# Recognition of an antirestriction protein by a helical minibinder

The starting design is a 63-residue minibinder that lays its first and third helices against an antirestriction protein from Enterobacteriaceae.

Target: MTTSSHNSTTPSVSVTTASGNNQSQLVATPVPDEQRISFWPQHFGLIPQWVTLEPRVFGWMDRLCEDYCGGIWNLYTLNNGGAFIAPEPDDDDDETWVLFNAMNGNRAEMSPEAAGIAACLMTYSHHACRTECYAMTVHYYRLRDYALQHPECSAIMRIID

Starting design: LSRYLEFREARDELLRVVEVQGDAISDEAMDAEIRRASERLGRPSFFDYGKEMVEILRAERRQ

Structure prediction before any mutation:
């Protein structure tokens, strides 16, 4: 009667699971307090000059965001093996910051969390070029995959473009 | 006081010394600052971490 074998349509969709599997959701997990000191060496320790990564993220935040005035950042791991840091949100979820990337001339508004992701992406891509280290490039793409599913993806991608 | 926050504060103080003093601080005085921070943290590994970081960033600022 019904030949609806097409309702499970396009097996080709399952072929697109290299990263960002359409059936799996990338999840960011906060790093517990007792593991925060080891975060950078644990996840980035094979990368040359990894000891400069966190300072460079803060430097990118300063360059991108006039409203940034410091504060506490949370550290996250991703279930795809990536890792990143982002400012701790205030109780007011409506806060947005204006970012401007002088290198590409793009401006975008986003939450402090999204701004942290953008600063990490800038740091990771520049450090990958600086060191020519494949592991740094892998961290860039793992975080980029997370950014692509983020509600503020368009703003993040505009800044890092 | 969280151990992580103490670590960050120690690092940030070294970065401030590098930013403010630049070439005016001798290598020996800078090493002494890093060693003092390592001792306050009770983390001997902080010395190597701090020395590598400071050396990279000081060299970068000169260029």
């Amino acid at each position: 009667m019904t030949t609806s074998s097409h309702n499970s349509t396009t097996p080709s969709v399952s072929v697109t699971t290299a990263s960002g599997n359409n059936q799996s959701q990338l999840v960011a997990t906060p790093v517990p307090d007792e593991q925060r000191i080891s975060f950078w060496p644990q996840h980035f320790g094979l990368i040359p000059q990894w000891v400069t990564l966190e300072p460079r993220v803060f430097g990118w935040m300063d360059r991108l965001c006039e409203d940034y005035c410091g504060g506490i950042w949370n550290l996250y791991t991703l279930n795809n093996g990536g890792a990143f840091i982002a400012p701790e949100p205030d109780d007011d979820d409506d806060e947005t910051w204006v970012l401007f990337n002088a290198m590409n001339g793009n401006r975008a508004e986003m939450s402090p969390e999204a701004a942290g992701i953008a600063a990490c992406l800038m740091t990771y891509s520049h450090h990958a070029c600086r060191t020519e280290c494949y592991a740094m490039t892998v961290h860039y793409y793992r975080l980029r995959d997370y950014a692509l599913q983020h509600p503020e993806c368009s703003a993040i991608m505009r800044i890092i473009d | 006081l969280s151990r992580y926050l103490e670590f960050r504060e120690a690092r940030d103080e070294l970065l401030r010394v590098v930013e403010v003093q630049g070439d005016a601080i001798s290598d020996e005085a800078m090493d002494a600052e890093i060693r003092r921070a390592s001792e306050r943290l009770g983390r001997p590994s902080f010395f190597d971490y701090g020395k590598e970081m400071v050396e990279i960033l000081r060299a970068e600022r000169r260029q």

Binder helix 1 meets target R36, I37, E54, P55 and F58, while helix 3 covers target Q49 through T52 and forms a salt bridge with target R56. All structures and outcomes here come from computation rather than measurement. Each candidate changes the binder and is compared with the reference, the best design so far.

## Candidate 1

In this model, M to Q at position 53 appears to leave the binder worse at binding the target. Binder M53, in helix 3, rests on target V51. The candidate has no reliable pose, but a polar amide is probably a poor partner for valine.

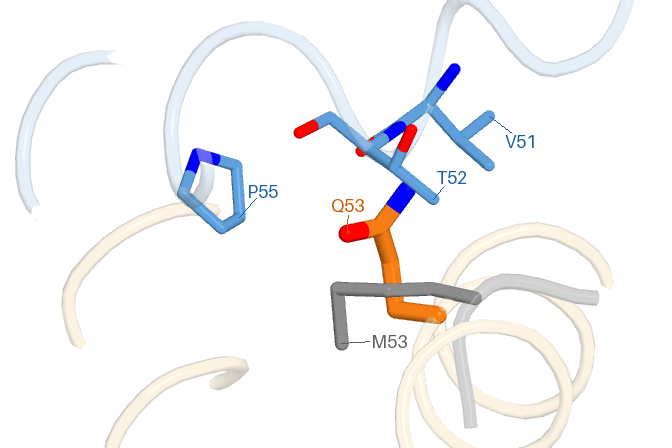
M to Q at position 53, overlaid on the reference pose, with the old side chain gray, the new orange, and target V51, T52 and P55 blue. In every panel, a dashed line is a polar contact in that particular model; the text counts only contacts that most of the models share.

## Candidate 2

Should R change to V at position 11, recognition is predicted to deteriorate. Binder R11, in helix 1, forms a salt bridge with target E54. The new arrangement is uncertain, but valine lacks the charge and reach for that pairing.

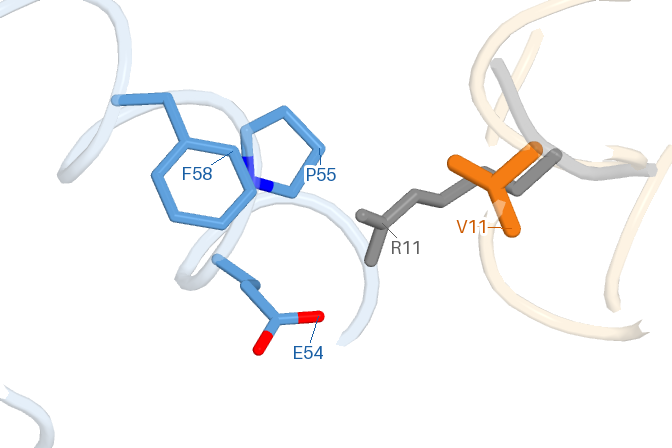
R to V at position 11, overlaid on the reference pose near target E54, P55 and F58.

## Candidate 3

Once Y changes to R at position 49 and L to F at position 57, the modelled interaction is undermined. In the reference, binder Y49 lies against target W50 and V51, and binder L57 against target T52. With no dependable pose, either added charge or added bulk could be responsible.

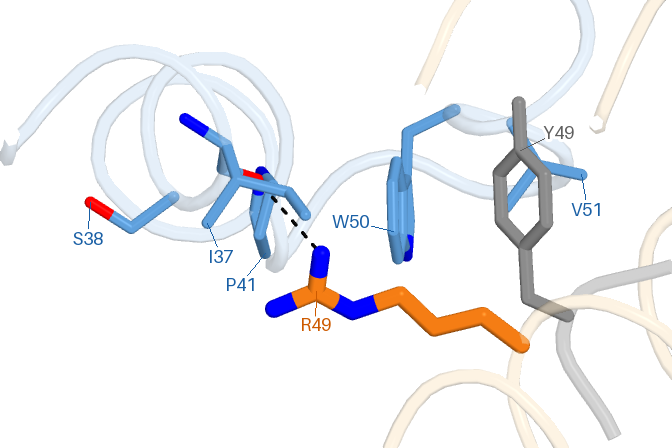
Y to R at position 49, near target I37, W50 and V51.

## Candidate 4

L to S at position 57 makes predicted binding weaker. Serine's placement is unresolved, but it is probably too small and polar to replace leucine against the methyl group of target T52.

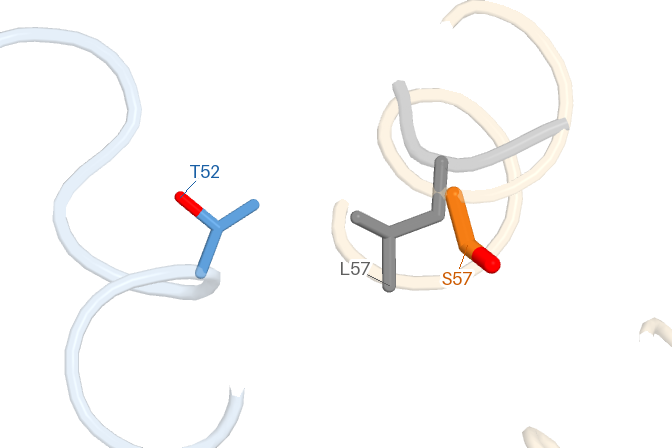
L to S at position 57, overlaid on the reference pose beside target T52.

## Candidate 5

Introduced together, R to E at position 11, I to V at position 56 and E to K at position 60 compromise predicted affinity. The original residues pair with target E54, cover target Q49 and T52, and pair with target R56, respectively. No trustworthy pose emerges. Both charge reversals could turn attraction into repulsion, though neither is isolated.

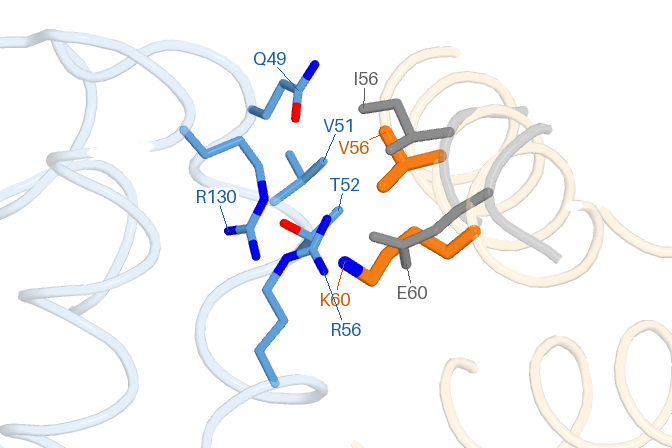
I to V at position 56 and E to K at position 60, overlaid on the reference pose near target Q49, T52 and R56.

## Candidate 6

For R to M at position 43 with E to V at position 52, the model expects binding to fall. Binder R43, in a loop, touches target I37, and binder E52 touches target V51. Nonpolar replacements might seem suitable, but the candidate cannot be placed reliably, leaving the loss unexplained.

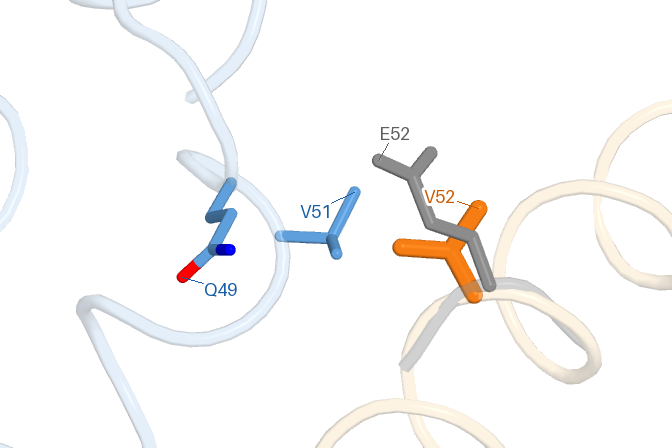
E to V at position 52, overlaid on the reference pose near target Q49 and V51.

## Candidate 7

In this model, F to W at position 7 with M to L at position 53 appears to leave the binder far better at binding. Binder W7 keeps the contact with target I37 using a larger ring, while binder L53 adds target T52 to the existing contact with V51. Fuller packing may explain the gain, though either change could contribute. Both enter the reference.

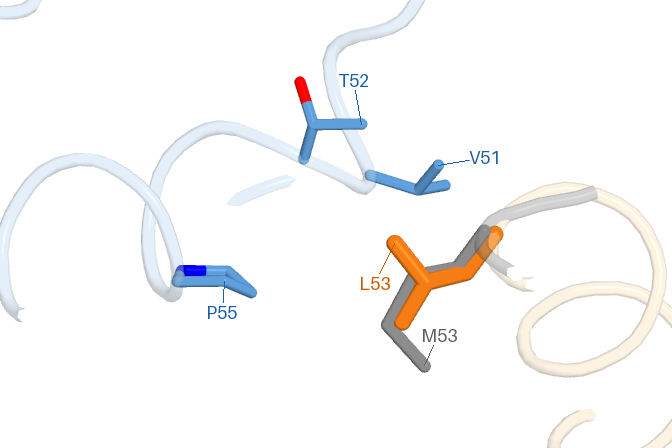
M to L at position 53, near target V51, T52 and P55.

## Candidate 8

Should L change to I at position 15, recognition is expected to improve. Both side chains meet target P55 from helix 1, and isoleucine's branching may fit the proline ring better. Elsewhere, binder L1 gains contact with target R36. The change is carried forward.

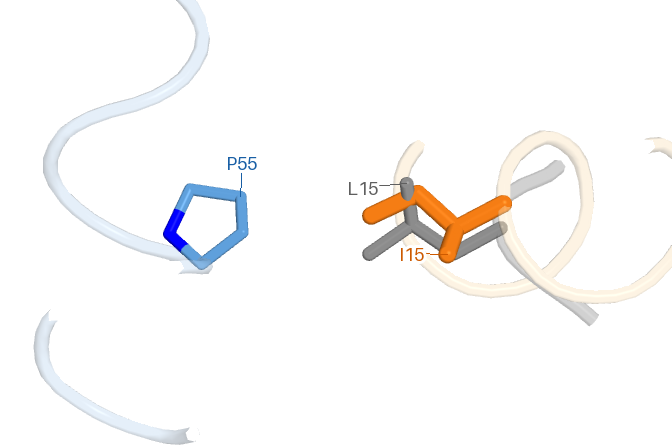
L to I at position 15, beside target P55.

## Candidate 9

Once I changes to W at position 15 and E to D at position 52, the predicted interaction is undermined. Binder W15 touches target T52 and R56 as well as P55, and the shorter binder D52 still meets target V51. Wider contact need not mean better fit, and these contacts do not explain the loss.

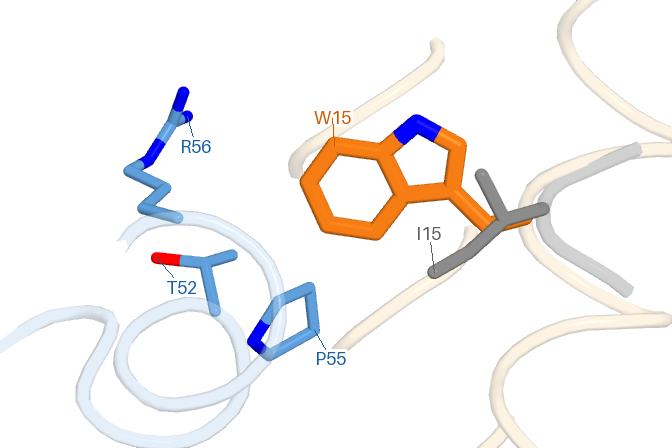
I to W at position 15, near target T52, P55 and R56.

## Candidate 10

Together, R to K at position 8, I to L at position 25 and M to V at position 30 make computed binding far weaker. Binder R8 lies against target F58 and hydrogen-bonds to the backbone of target G71; the other two make no lasting target contact. The new pose is uncertain. Lysine may fail to replace arginine's flat guanidinium group, or the other changes may disturb the fold.

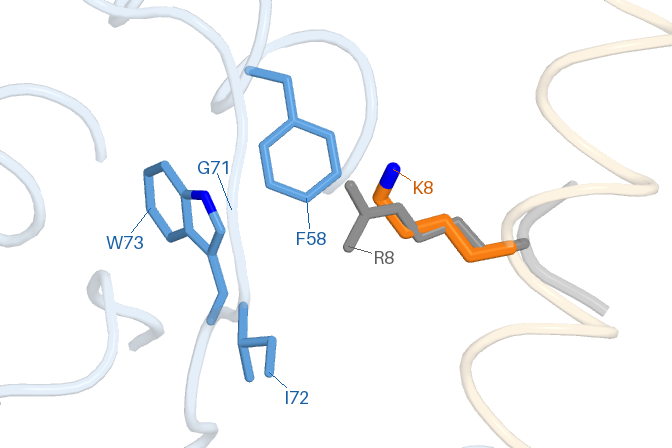
R to K at position 8, near target F58, G71, I72 and W73.

## Candidate 11

Introduced into the binder, F to Y at position 47 roughly conserves predicted affinity. Neither ring at this helix 3 position steadily engages the target, so the added hydroxyl presumably matters little. The reference stands.

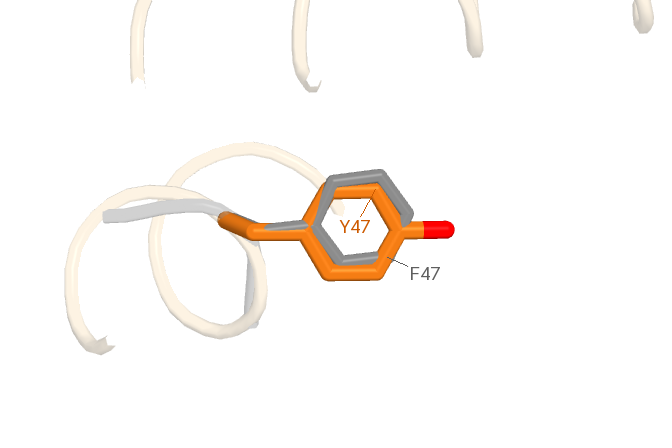
F to Y at position 47, with no target residue close enough to draw.

## Candidate 12

For R to V at position 43, I to Y at position 56 and E to D at position 60, the model expects binding to fall steeply. No reliable pose results. The shorter side chains may miss target I37 and R56, while tyrosine may crowd target Q49 and T52.

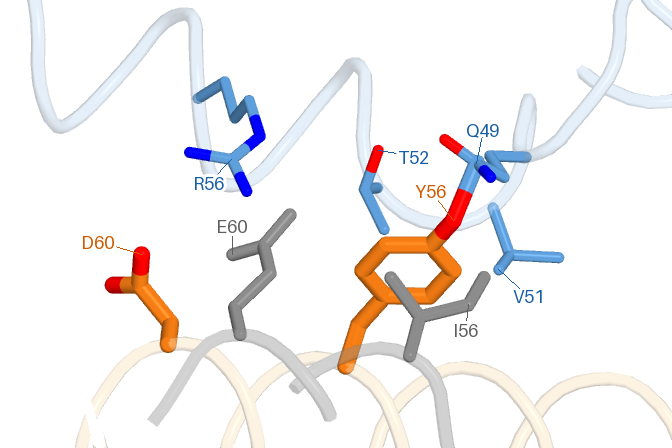
I to Y at position 56 and E to D at position 60, near target Q49, T52 and R56.

## Candidate 13

In this model, R to A at position 3, Y to F at position 4 and I to Y at position 56 appear to leave binding far worse. Binder R3 only grazes target I37, whereas binder Y4 rests on target R36 and I37 and hydrogen-bonds to target E54. Phenylalanine cannot make that bond. The pose is unresolved, and binder Y56, shared with the previous candidate, is also suspect.

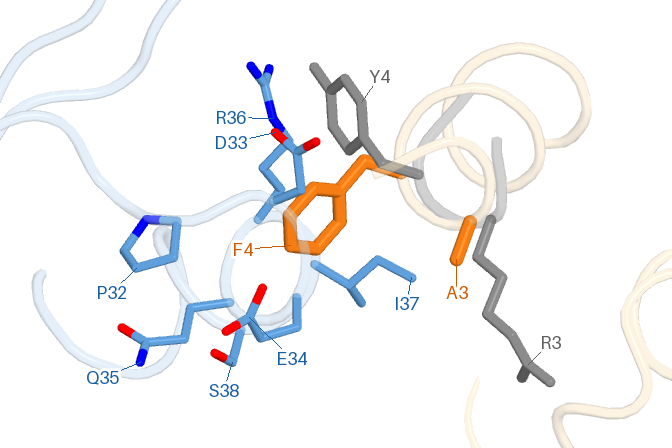
Y to F at position 4 and R to A at position 3, overlaid on the reference pose near target D33, R36 and I37.

## Candidate 14

Should R change to A at position 3, F to Y at position 47 and G to A at position 50, recognition is predicted to improve. Contacts do not explain this: binder A3 still only brushes target I37, and the others remain without steady target contact. Alanine in place of flexible glycine may stabilize helix 3, although that change is not tested alone. All three enter the reference.

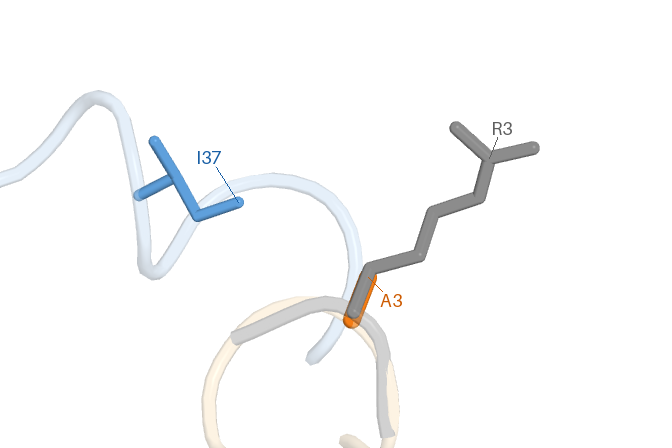
R to A at position 3, beside target I37.

## Candidate 15

Once R changes to M at position 11, the modelled interaction is undermined. Methionine loses arginine's packing against target E54 and P55 and its salt bridge to E54, although binder L53 now reaches target P55. Since valine also fares worse here, charge probably matters.

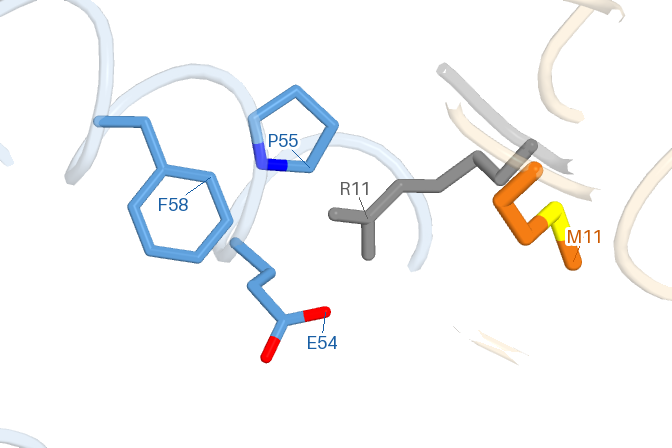
R to M at position 11, near target E54, P55 and F58.

## Candidate 16

L to R at position 1 with W to F at position 7 makes predicted binding little different. Position 1 loses target R36, binder F7 still meets target I37, and binder Y49 gains a hydrogen bond to the backbone of target V51. Unless these effects cancel, either ring serves, hinting that binder L53 matters more in candidate 7. The reference is retained.

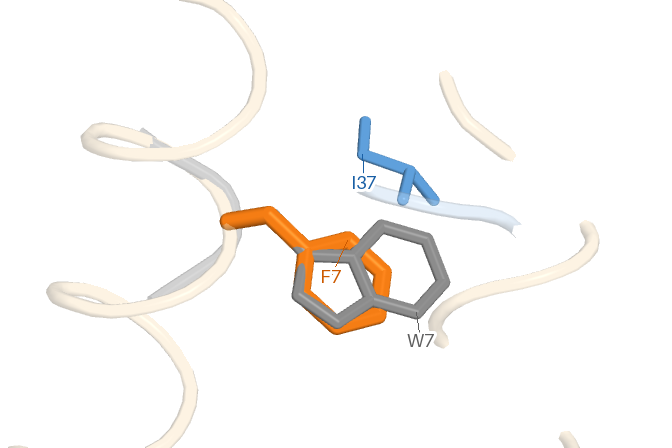
W to F at position 7, beside target I37.

## Candidate 17

Introduced together, R to E at position 11, R to W at position 43 and Y to P at position 49 severely compromise predicted affinity. Binder E11 puts like charge beside target E54, while binder P49 loses target W50, scarcely reaches target V51 and may distort helix 3. Binder W43 keeps target I37 and binder L53 gains target P55, apparently without compensating.

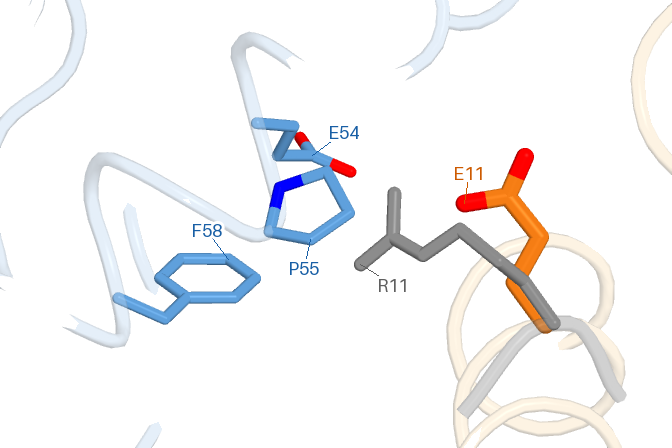
R to E at position 11, near target E54, P55 and F58.

## Candidate 18

For A to V at position 3, R to K at position 43 and L to V at position 53, the model expects binding to fall sharply. Positions 3 and 43 lose target I37, binder V53 keeps target V51 but loses T52, and binder Y49 leaves target W50. The thinner packing seems to outweigh a new salt bridge between binder E60 and target R130.

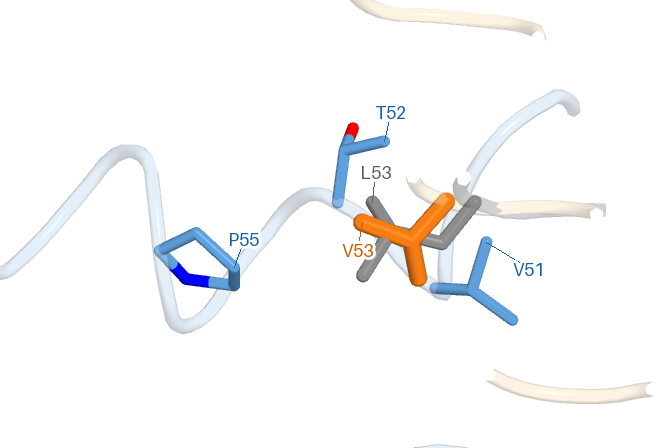
L to V at position 53, near target V51, T52 and P55.

## What the target favors

The best design is candidate 14: LSAYLEWREARDELIRVVEVQGDAISDEAMDAEIRRASERLGRPSFYDYAKELVEILRAERRQ

It carries A3, W7, I15, Y47, A50 and L53, has a confidently modelled interface, and is predicted to bind far better than the start.

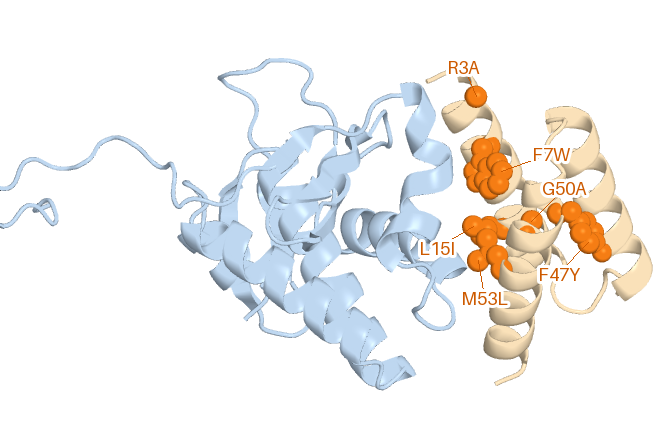
The final complex, with the target pale blue, the binder pale orange and side chains differing from the start as orange spheres.

On binder helix 1, the predictions favor arginine at position 11 against target E54 and isoleucine at 15 against target P55, with either W or F at 7 on target I37. Binder Y4 and R8 supply hydrogen bonds, though evidence for keeping them comes from combined changes.

On helix 3, they favor aliphatic side chains at positions 53, 56 and 57 around target V51 and T52. Combined changes also support tyrosine at 49 against target W50, glutamate at 60 opposite target R56, and the loop arginine at 43 beside target I37.

The predictions disfavor losing the positive charge at binder position 11 and placing polar residues at 53 or 57. Less certainly, they discourage bulky aromatics at 15 or 56, valine at 53 and proline within helix 3.